The binder covers a patch of the PadR N-terminal domain-containing transcription regulator from Cytophagales where a helix, short strands and a glycine-rich loop come together, mixing acidic, basic and nonpolar side chains. The binder is an antibody Fv, and each chain is numbered sequentially rather than by an antibody scheme.

Target sequence: MKKLKLGAFEELVLLTTGVLQDNAYGVTIKLELEEQLNKSISLGALYSALQRLEEKGWVNSRIGGITEKQGGRRKQYFDITKEGMSILDEVRAMRNSLFDRLPQAKINLIKP

Starting design: VH: QVQLQESGPGLVKPSETLSLTCTVSGFSAWLFAIHWVRQAPGKGLEWLGVISTDRITYYNTPFTSRLTISVDTSKNQFSLKLSSVTAADTAVYYCARILRDSLDHWGQGTLVTVSS VL: EIVLTQSPDFQSVTPKEKVTITCRASQSVGTSLHWYQQKPDQSPKLLIKHASTLESGIPSRFSGSGSGTDFTLTINSLEAEDAATYYCQQSEDYPLTFGQGTKLEIK

The two are predicted to dock like this:
């Protein structure tokens, strides 16, 4: 059932959190996603996705220490969990299984 | 790749101002602060201060009247100025990136000698 | 200001032996305590963050433990390349402070 609960946006947020490693917080996740997608992402939608991912046990959050203040508030960092890595791997494997069934000749025609 | 490099004059006369630049690459000065740390020859590490990402400065107590730390985010450059220097300010000066309260990357350091 | 006191100041050790360095804080720093290695003529390098978390790329023979006021850096099976000065540093409160350092030499 957890495989059916990972939405497309949630998957992108989870991947981005993992790619940013120790530096994943609202601003950095937003900036990375906007660069990859070439479109604006609201902080509200982002935090809603992060909250759902945390509820599922796929990310953990923690408040940064005294050196991590921004705007008078400490940053909230997000770390991907082992379970979060596992669900990403499962989703990737399922996609690769379907991709590998595409007609190979048509794939070769779209490459230079 | 994260890199920090300190630069500035190696020799400064007593009573003058020591000026250093830390040029960073592989990360944005918008998103990370750097801390300044120095080490007198044969001595331990001494934290000097920081300008935070929200542009608030924190200086170690002995330096509050002499130290100015600033950033130019468009150039990815941080600056340190220490006024009214004496021989006691002779040290290797480091800039280091702070991430989640630890200094995860350091520049190679630059020796500043205060001498007549 | 939080004072960090390391012990010992200096230690000469034989390769393959276990080395323990301690750091005592003048007041509680929770787990906001980090360890750095500095080899001669080099800049410091982060080894252990948040008392016990090994920094990426650091050999597993290094470990850290402790919380509050008493902290330990351990090197299991010392290697010649571990000859360096080791510093603890607290980030619980400004000003950030370092221990005085522990110099390790290889016999």
């Amino acid at each position: 059932m957890k495989k059916l609960k990972l939405g497309a946006f949630e998957e992108l947020v989870l991947l981005t959190t993992g790619v940013l490693q120790d530096n994943a917080y609202g601003v950095t996740i937003k900036l990375e996603l906007e660069e990859q997608l070439n479109k604006s992402i609201s902080l509200g939608a982002l935090y809603s996705a992060l909250q759902r991912l945390e509820e599922k046990g796929w990310v953990n959050s923690r408040i940064g220490g005294i050196t991590e203040k921004q705007g008078g508030r400490r940053k909230q960092y997000f770390d991907i969990t082992k379970e979060g890595m596992s669900i990403l791997d499962e989703v990737r494997a399922m996609r690769n299984s379907l991709f590998d069934r595409l007609p190979q000749a048509k794939i070769n025609l779209i490459k230079p | 790749q994260v890199q920090l490099q300190e630069s500035g004059p190696g020799l400064v006369k007593p009573s003058e101002t020591l000026s250093l630049t830390c040029t960073v690459s592989g990360f944005s000065a918008w998103l990370f602060a750097i801390h300044w740390v120095r080490q007198a020859p044969g001595k331990g590490l001494e934290w000097l201060g920081v300008i935070s990402t929200d542009r608030i400065t924190y200086y170690n107590t002995p330096f509050t009247s002499r130290l100015t730390i600033s950033v130019d985010t468009s150039k990815n450059q941080f600056s340190l100025k220490l006024s009214s220097v004496t021989a006691a300010d002779t040290a290797v000066y480091y800039c280091a990136r702070i991430l989640r309260d630890s200094l995860d990357h350091w520049g190679q350091g630059t020796l500043v000698t205060v001498s007549s | 200001e939080i004072v960090l006191t390391q012990s010992p100041d200096f230690q000469s050790v034989t390769p393959k032996e276990k080395v323990t360095i301690t750091c005592r804080a003048s007041q509680s720093v929770g787990t906001s305590l980090h360890w750095y290695q500095q080899k001669p003529d080099q800049s410091p390098k982060l080894l252990i963050k948040h008392a016990s978390t090994l920094e990426s790329g650091i050999p597993s023979r290094f470990s850290g433990s402790g919380s509050g006021t008493d902290f330990t850096l351990t090197i299991n099976s010392l290697e010649a390349e571990d000859a360096a000065t080791y510093y603890c540093q607290q980030s619980e409160d400004y000003p950030l402070t370092f221990g005085q350092g522990t110099k390790l030499e290889i016999k």

All structures here are computed, and every effect on binding is an estimate that no experiment has tested.

In the starting model, the heavy-chain CDR-H3 loop makes many of the contacts, reaching target D22, N23, G65, T67, Y77 and D79. The light-chain CDR-L3 loop also rests on target T67. Each mutant is built on and compared with the working design, meaning the best so far, beginning with this one.

Q: Heavy-chain I98, in CDR-H3, packs against target T67. What is the verdict on I98→E?

A: Detrimental, as predicted. The mutant has no reliable bound position, so its contacts cannot be read. Putting a charge in place of nonpolar packing may be costly in these surroundings. The starting design stays.

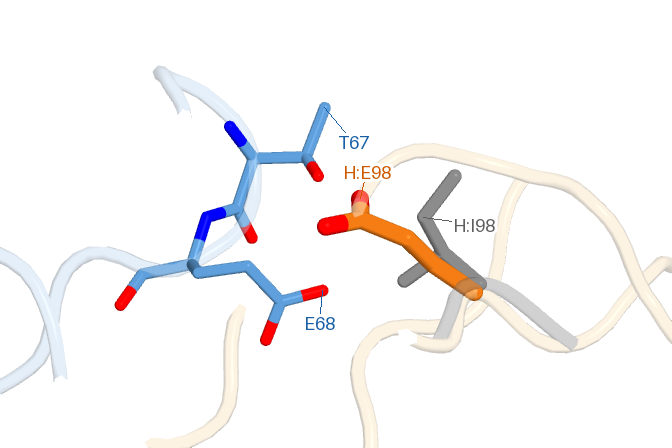
Heavy-chain I98→E is overlaid on the earlier pose near target T67 and E68, with the old side chain gray, the new one orange and target residues blue. Throughout, dashed lines are the polar contacts of just the one model drawn; the text goes by what most predictions agree on, which may be fewer bonds.

Q: Light-chain S91, in CDR-L3, only grazes target I66. Would S91→Q together with heavy-chain I98→E, beside target T67, help or hurt the interaction?

A: Help, in the model, and this becomes the working design. The binder shifts, and heavy-chain E98 forms a salt bridge with target K75. Heavy-chain V50 and I56 gain packing against target E68, while light-chain Y94 leaves target T67. Since E98 alone fares worse, light-chain Q91 evidently makes the difference, though its equally faint contact with target I66 does not explain how.

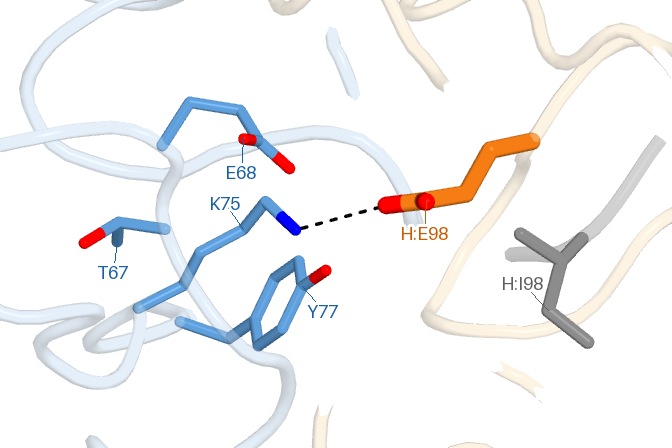
Heavy-chain I98→E is shown with target T67, E68, K75 and Y77.

Q: Heavy-chain V50, in CDR-H2, rests on target E68. Heavy-chain D101, in CDR-H3, hydrogen-bonds to target Y77 and the G65 backbone and pairs with target K75. Which way does affinity move with V50→T and D101→N?

A: Sharply downward, by prediction, with no dependable pose. Both mutations roughly preserve shape, so the lost charge or the added polarity at position 50 may be responsible, but their effects cannot be separated.

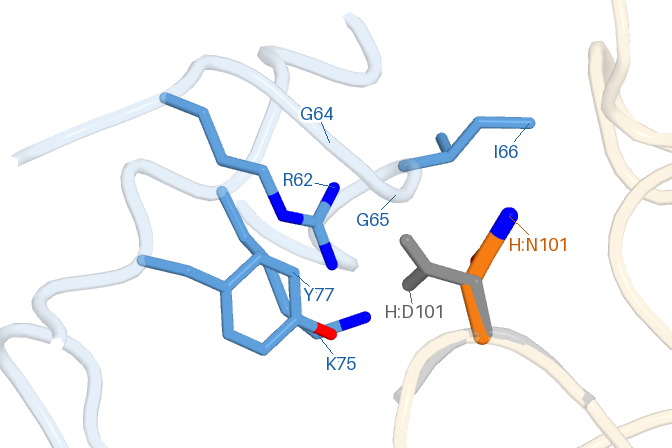
Heavy-chain D101→N is overlaid on the earlier pose near target G65, K75 and Y77.

Q: Heavy-chain L99, in CDR-H3, lies against target D22 and N23, and heavy-chain D101 holds target G65, K75 and Y77. Would a mutant with L99→I and D101→T lose grip?

A: Yes, its grip is expected to loosen. The binder adopts a different pose, with T101 hydrogen-bonding to target E34 and I99 brushing target N38. This suggests that one or both original residues help locate CDR-H3 on its patch.

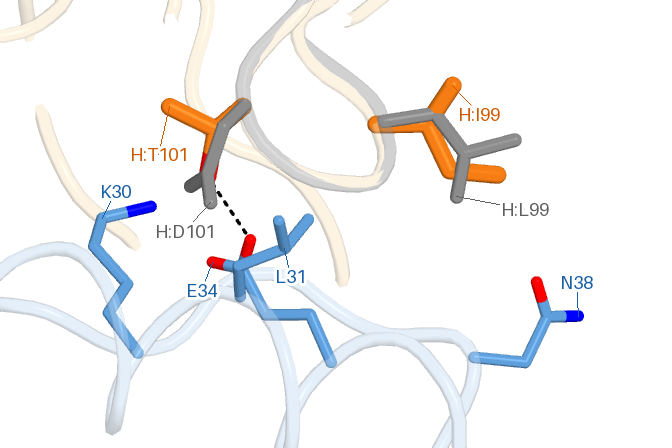
Heavy-chain D101→T and L99→I appear near target E34 and N38, with the old binder overlaid on the new pose.

Q: What is the verdict on heavy-chain V50→D alone, replacing the valine that packs against target E68?

A: Strongly detrimental in the prediction, and no clear bound arrangement emerges. The position probably favors a nonpolar side chain, and a carboxylate beside the target's glutamate could add repulsion.

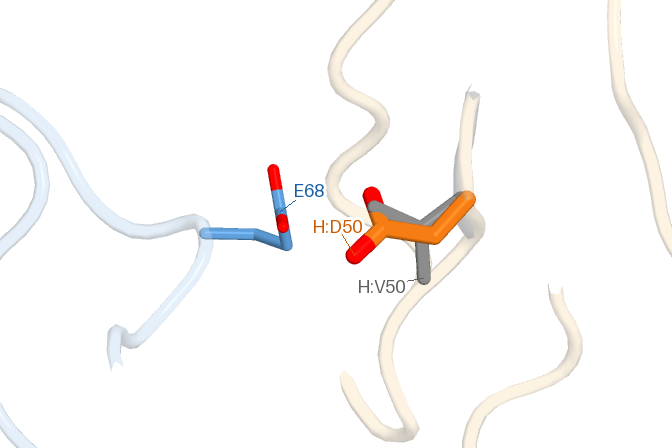
Heavy-chain V50→D is overlaid on the earlier pose beside target E68.

Q: Heavy-chain T53, in CDR-H2, hydrogen-bonds to target Y25. Would T53→W help or hurt?

A: It is predicted to hurt badly. The binder cannot be placed with confidence, plausibly because the large indole ring has no room against the target helix.

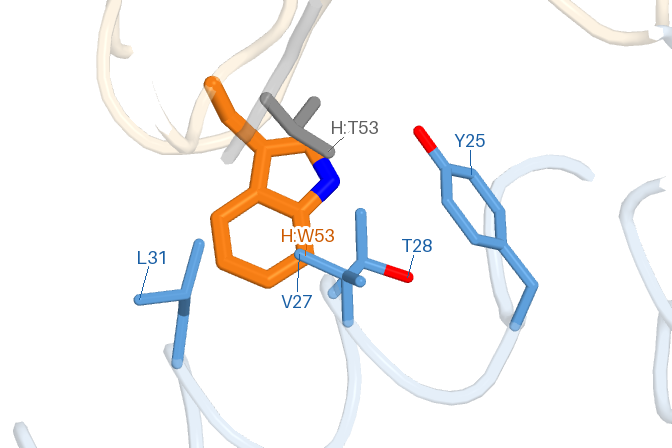
Heavy-chain T53→W is overlaid on the earlier pose near target Y25, V27, T28 and L31.

Q: In CDR-H1, heavy-chain W30 lies across target L31, E32 and E35, and heavy-chain F32 touches target N23. Which direction does affinity take with W30→Q and F32→L?

A: Downward, as computed. Heavy-chain Q30 scarcely reaches target L31, heavy-chain L32 has no steady partner, and several contacts with target E68 disappear. One or both aromatic rings probably supply surface that the smaller replacements cannot.

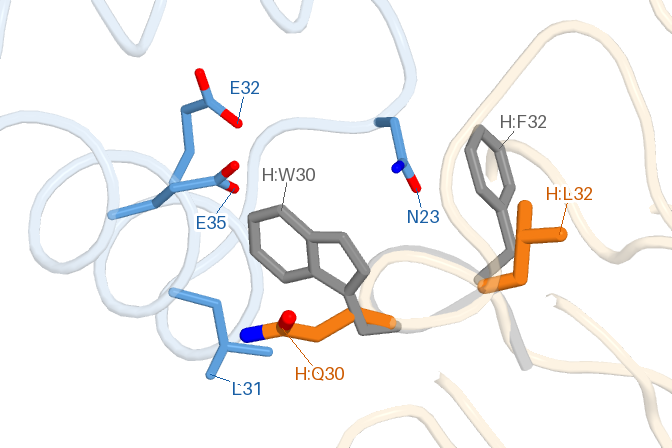
Heavy-chain W30→Q and F32→L are shown with target N23, L31, E32 and E35.

Q: Heavy-chain W30 covers the target helix, and heavy-chain V50 meets target E68. If W30→M and V50→N were made, would the binder lose grip?

A: Yes, its modelled grip loosens greatly, and no trustworthy pose remains. This fits a preference for a ring at position 30 or a nonpolar group at 50, without showing which matters more.

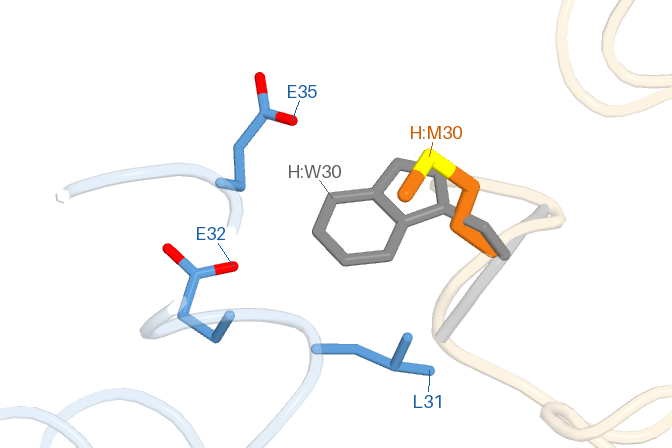
Heavy-chain W30→M is overlaid on the earlier pose near target L31, E32 and E35.

Q: Heavy-chain Y58, in CDR-H2, makes only glancing contact with target E68. Verdict on Y58→I?

A: Highly detrimental, by prediction, with the binder's placement left uncertain. So faint a contact does not explain the loss. The flat ring may support neighboring binder residues in a way that branched isoleucine cannot.

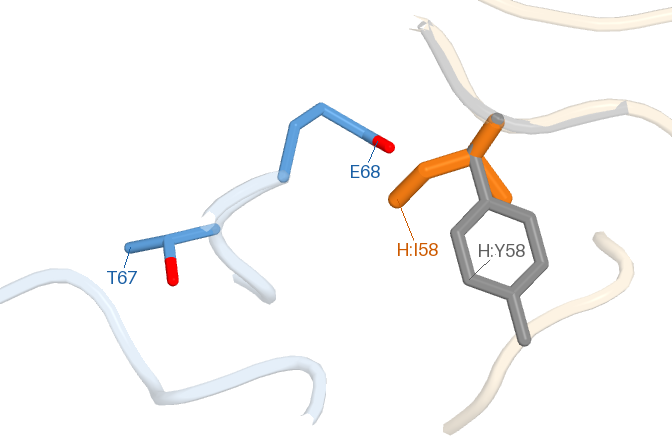
Heavy-chain Y58→I is overlaid on the earlier pose near target T67 and E68.

Q: Heavy-chain W30 packs along the target helix, while heavy-chain D101 bonds to target G65, K75 and Y77. Would W30→N with D101→W help or hurt?

A: Hurt, according to the model. Heavy-chain N30 hardly touches target L31. Heavy-chain W101 packs against target R62, G64 and Y77 but lacks the aspartate's hydrogen bonds and salt bridge. The new packing apparently fails to repay the combined losses.

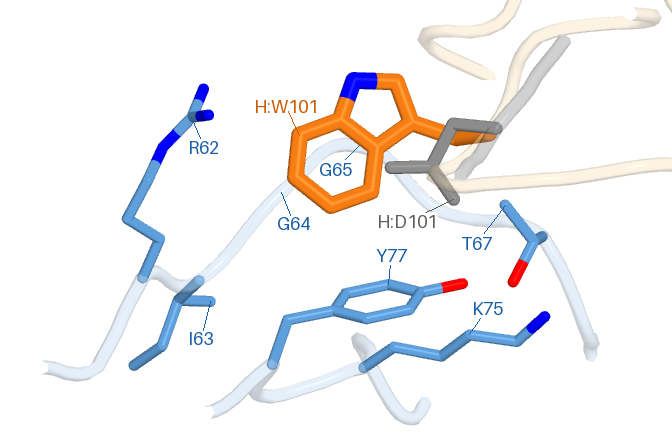
Heavy-chain D101→W is shown with target R62, G64, G65, K75 and Y77.

Q: Where does affinity move when heavy-chain Y58, which skims target E68, undergoes Y58→F?

A: Nowhere much; predicted affinity stays put, and the working design keeps tyrosine. Phenylalanine brushes target E68 just as lightly. Set beside the isoleucine mutant, this suggests that the ring matters more than its hydroxyl in this design.

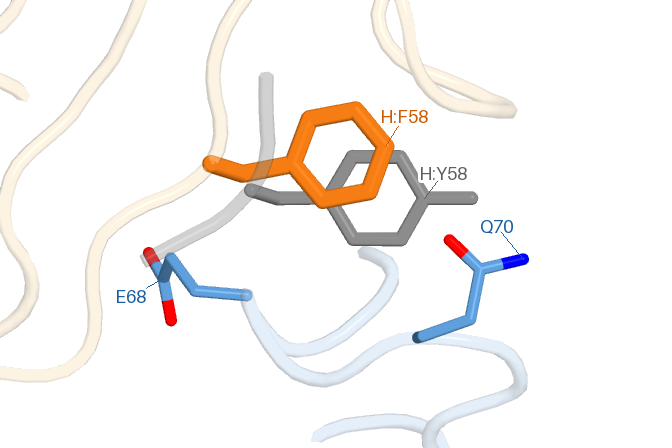
Heavy-chain Y58→F is shown with target E68 and Q70.

Q: Would the binder lose grip with heavy-chain Y58→I, at the edge of target E68, plus heavy-chain D101→M, at the link to target G65, K75 and Y77?

A: Yes, its predicted grip is far looser, with no convincing pose. Y58→I does comparable damage alone, so little can be learned about the methionine, although it cannot reproduce a salt bridge.

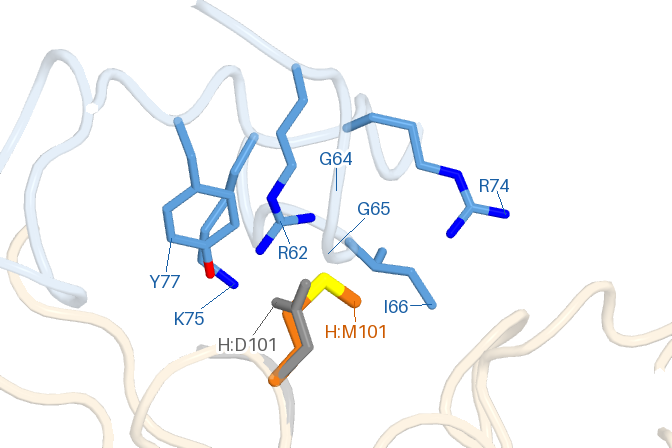
Heavy-chain D101→M is overlaid on the earlier pose near target G65, K75 and Y77.

Q: Heavy-chain T53 shares a hydrogen bond with target Y25. What is the verdict on T53→P?

A: Strongly beneficial in the prediction, and the mutant becomes the working design. Proline gives up the hydrogen bond and packs against target T28. Its compact nonpolar ring probably suits the helix surface, and its restricted backbone may steady CDR-H2.

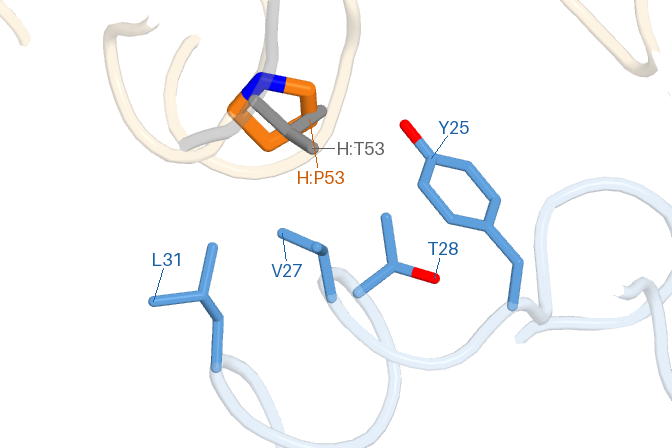
Heavy-chain T53→P is shown with target Y25, V27, T28 and L31.

Q: Heavy-chain L99 contacts target D22 and N23. Would L99→T help or hurt?

A: Neither, really, as modelled, so leucine stays. Threonine keeps the packing against target D22 but not N23, which suggests that this polar patch does not need the full leucine side chain.

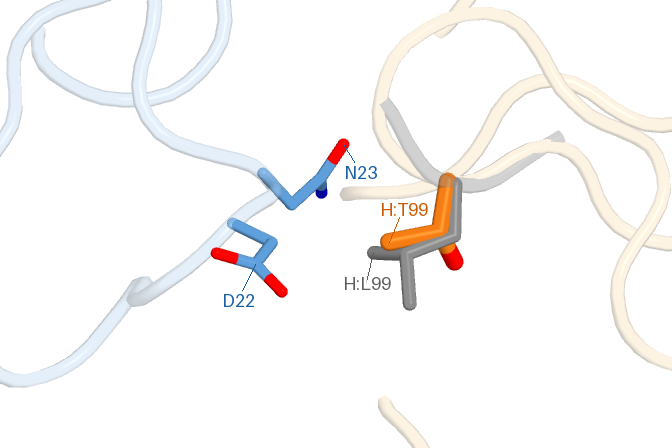
Heavy-chain L99→T is shown with target D22 and N23.

Q: Heavy-chain S52, in CDR-H2, has no consistent contact with the target. Which direction does affinity move with S52→E?

A: Upward, by prediction, and the mutation joins the working design. Heavy-chain E52 forms a salt bridge with target K75, while heavy-chain D101 loses its own. Target R73 gains a salt bridge with heavy-chain D54, packing with I56 and a hydrogen bond with Y58. The longer, acidic side chain likely draws CDR-H2 toward this basic stretch.

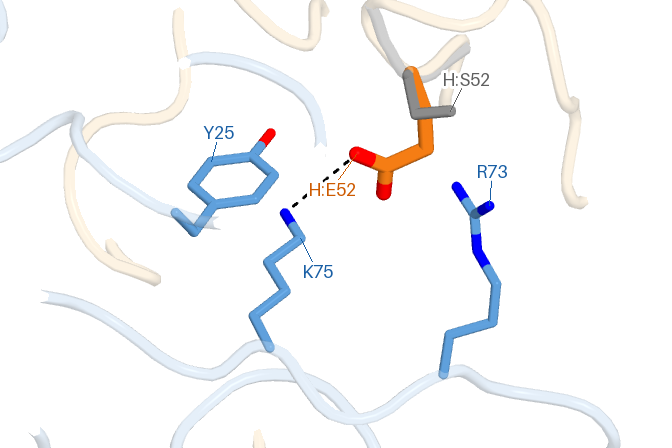
Heavy-chain S52→E is shown with target Y25, R73 and K75.

Q: Light-chain Y94, in CDR-L3, now sits against target I66 and G72. If Y94→W were made, would the binder lose grip?

A: Yes, its computed grip loosens. Tryptophan keeps the contact with target I66 but loses G72, so the wider ring may fit this loop less closely.

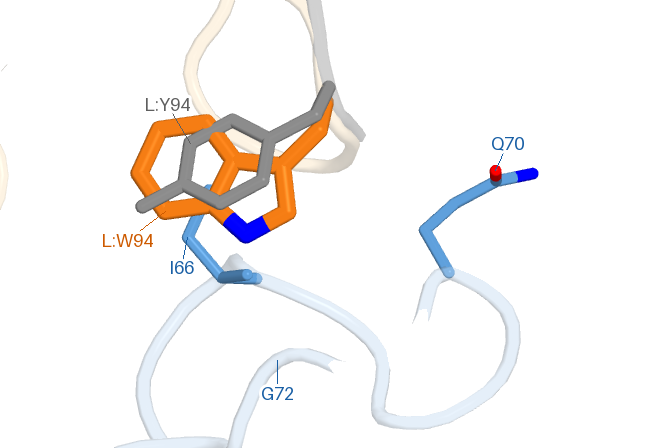
Light-chain Y94→W is shown with target I66, Q70 and G72.

Q: In the working design, heavy-chain P53 now lightly touches target Y25, V27, T28 and L31. Verdict on P53→D?

A: Very detrimental, the model predicts. Aspartate packs against and hydrogen-bonds to target Y25, but heavy-chain D54 loses target V27, and heavy-chain I56 and Y58 lose target R73. Proline's value therefore seems to lie in shaping the loop for its neighbors, which a bond to Y25 does not replace.

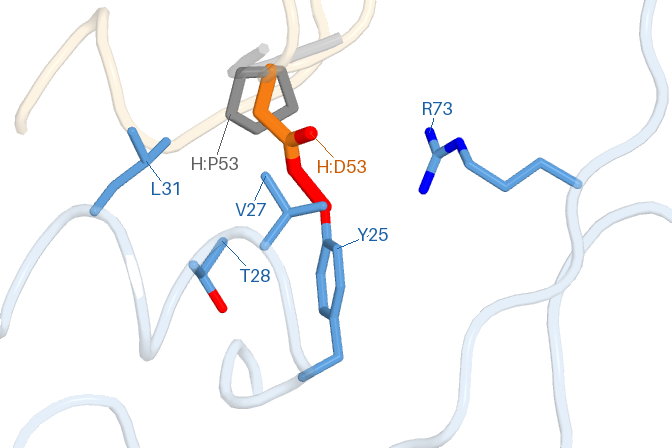
Heavy-chain P53→D is shown with target Y25, V27, T28, L31 and R73.

Q: Heavy-chain L31, in CDR-H1, packs against target T28 and E32, and its backbone hydrogen-bonds to target N23. Would L31→N help or hurt?

A: Hurt, by prediction. Asparagine keeps the N23 bond and T28 packing and adds a hydrogen bond to the target T28 backbone, but it loses target E32. The extra bond probably does not offset the reduced packing and the cost of burying an amide.

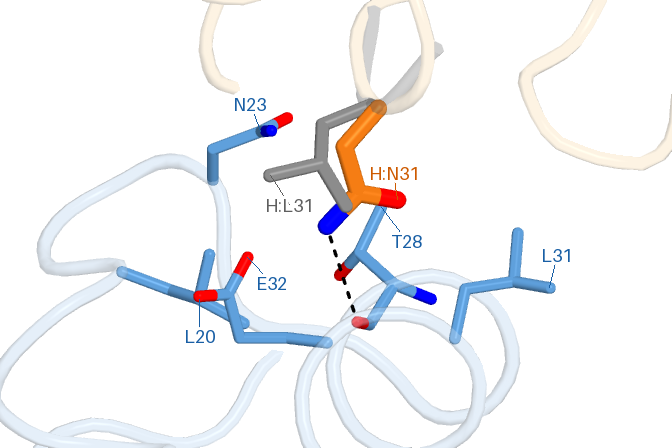
Heavy-chain L31→N is shown with target N23, T28 and E32.

The best design overall carries heavy-chain S52→E, T53→P and I98→E with light-chain S91→Q. It is predicted to be far better than the start, and its interface is modelled with confidence.

Final design: VH: QVQLQESGPGLVKPSETLSLTCTVSGFSAWLFAIHWVRQAPGKGLEWLGVIEPDRITYYNTPFTSRLTISVDTSKNQFSLKLSSVTAADTAVYYCARELRDSLDHWGQGTLVTVSS VL: EIVLTQSPDFQSVTPKEKVTITCRASQSVGTSLHWYQQKPDQSPKLLIKHASTLESGIPSRFSGSGSGTDFTLTINSLEAEDAATYYCQQQEDYPLTFGQGTKLEIK

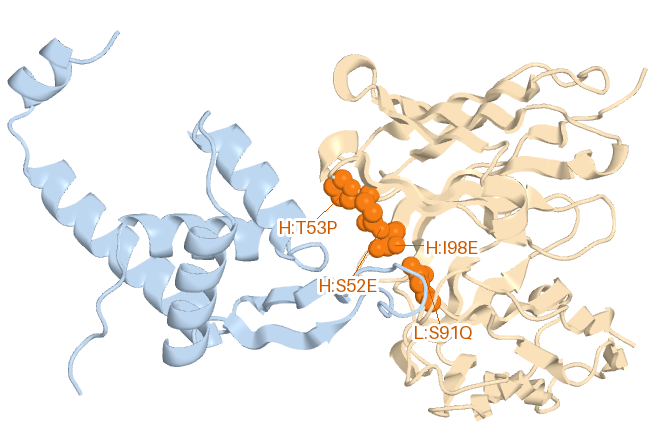
The whole final complex is shown with the target pale blue, the binder pale orange and side chains that differ from the start as orange spheres.

For this target, the predictions favor acidic side chains facing its basic stretch: heavy-chain E52 and E98 at target K75, heavy-chain D54 at target R73, and light-chain E92 at target R74. E98 is favored only in the company of light-chain Q91. In CDR-H3, heavy-chain D101 supplies hydrogen bonds to target G65 and Y77, and heavy-chain R100, which is never varied, pairs with target D22 and D79.

Along the target helix and the loop before it, the predictions favor nonpolar packing from heavy-chain W30, L31 and F32, with a compact proline at heavy-chain 53. They also prefer valine at heavy-chain 50, an aromatic ring at heavy-chain 58 and tyrosine over tryptophan at light-chain 94, while heavy-chain 99 tolerates threonine. On the heavy chain, they argue against bulk or negative charge at 53, polar replacements at 50, removing the ring at 58, and trading the packing of L31 for an extra hydrogen bond.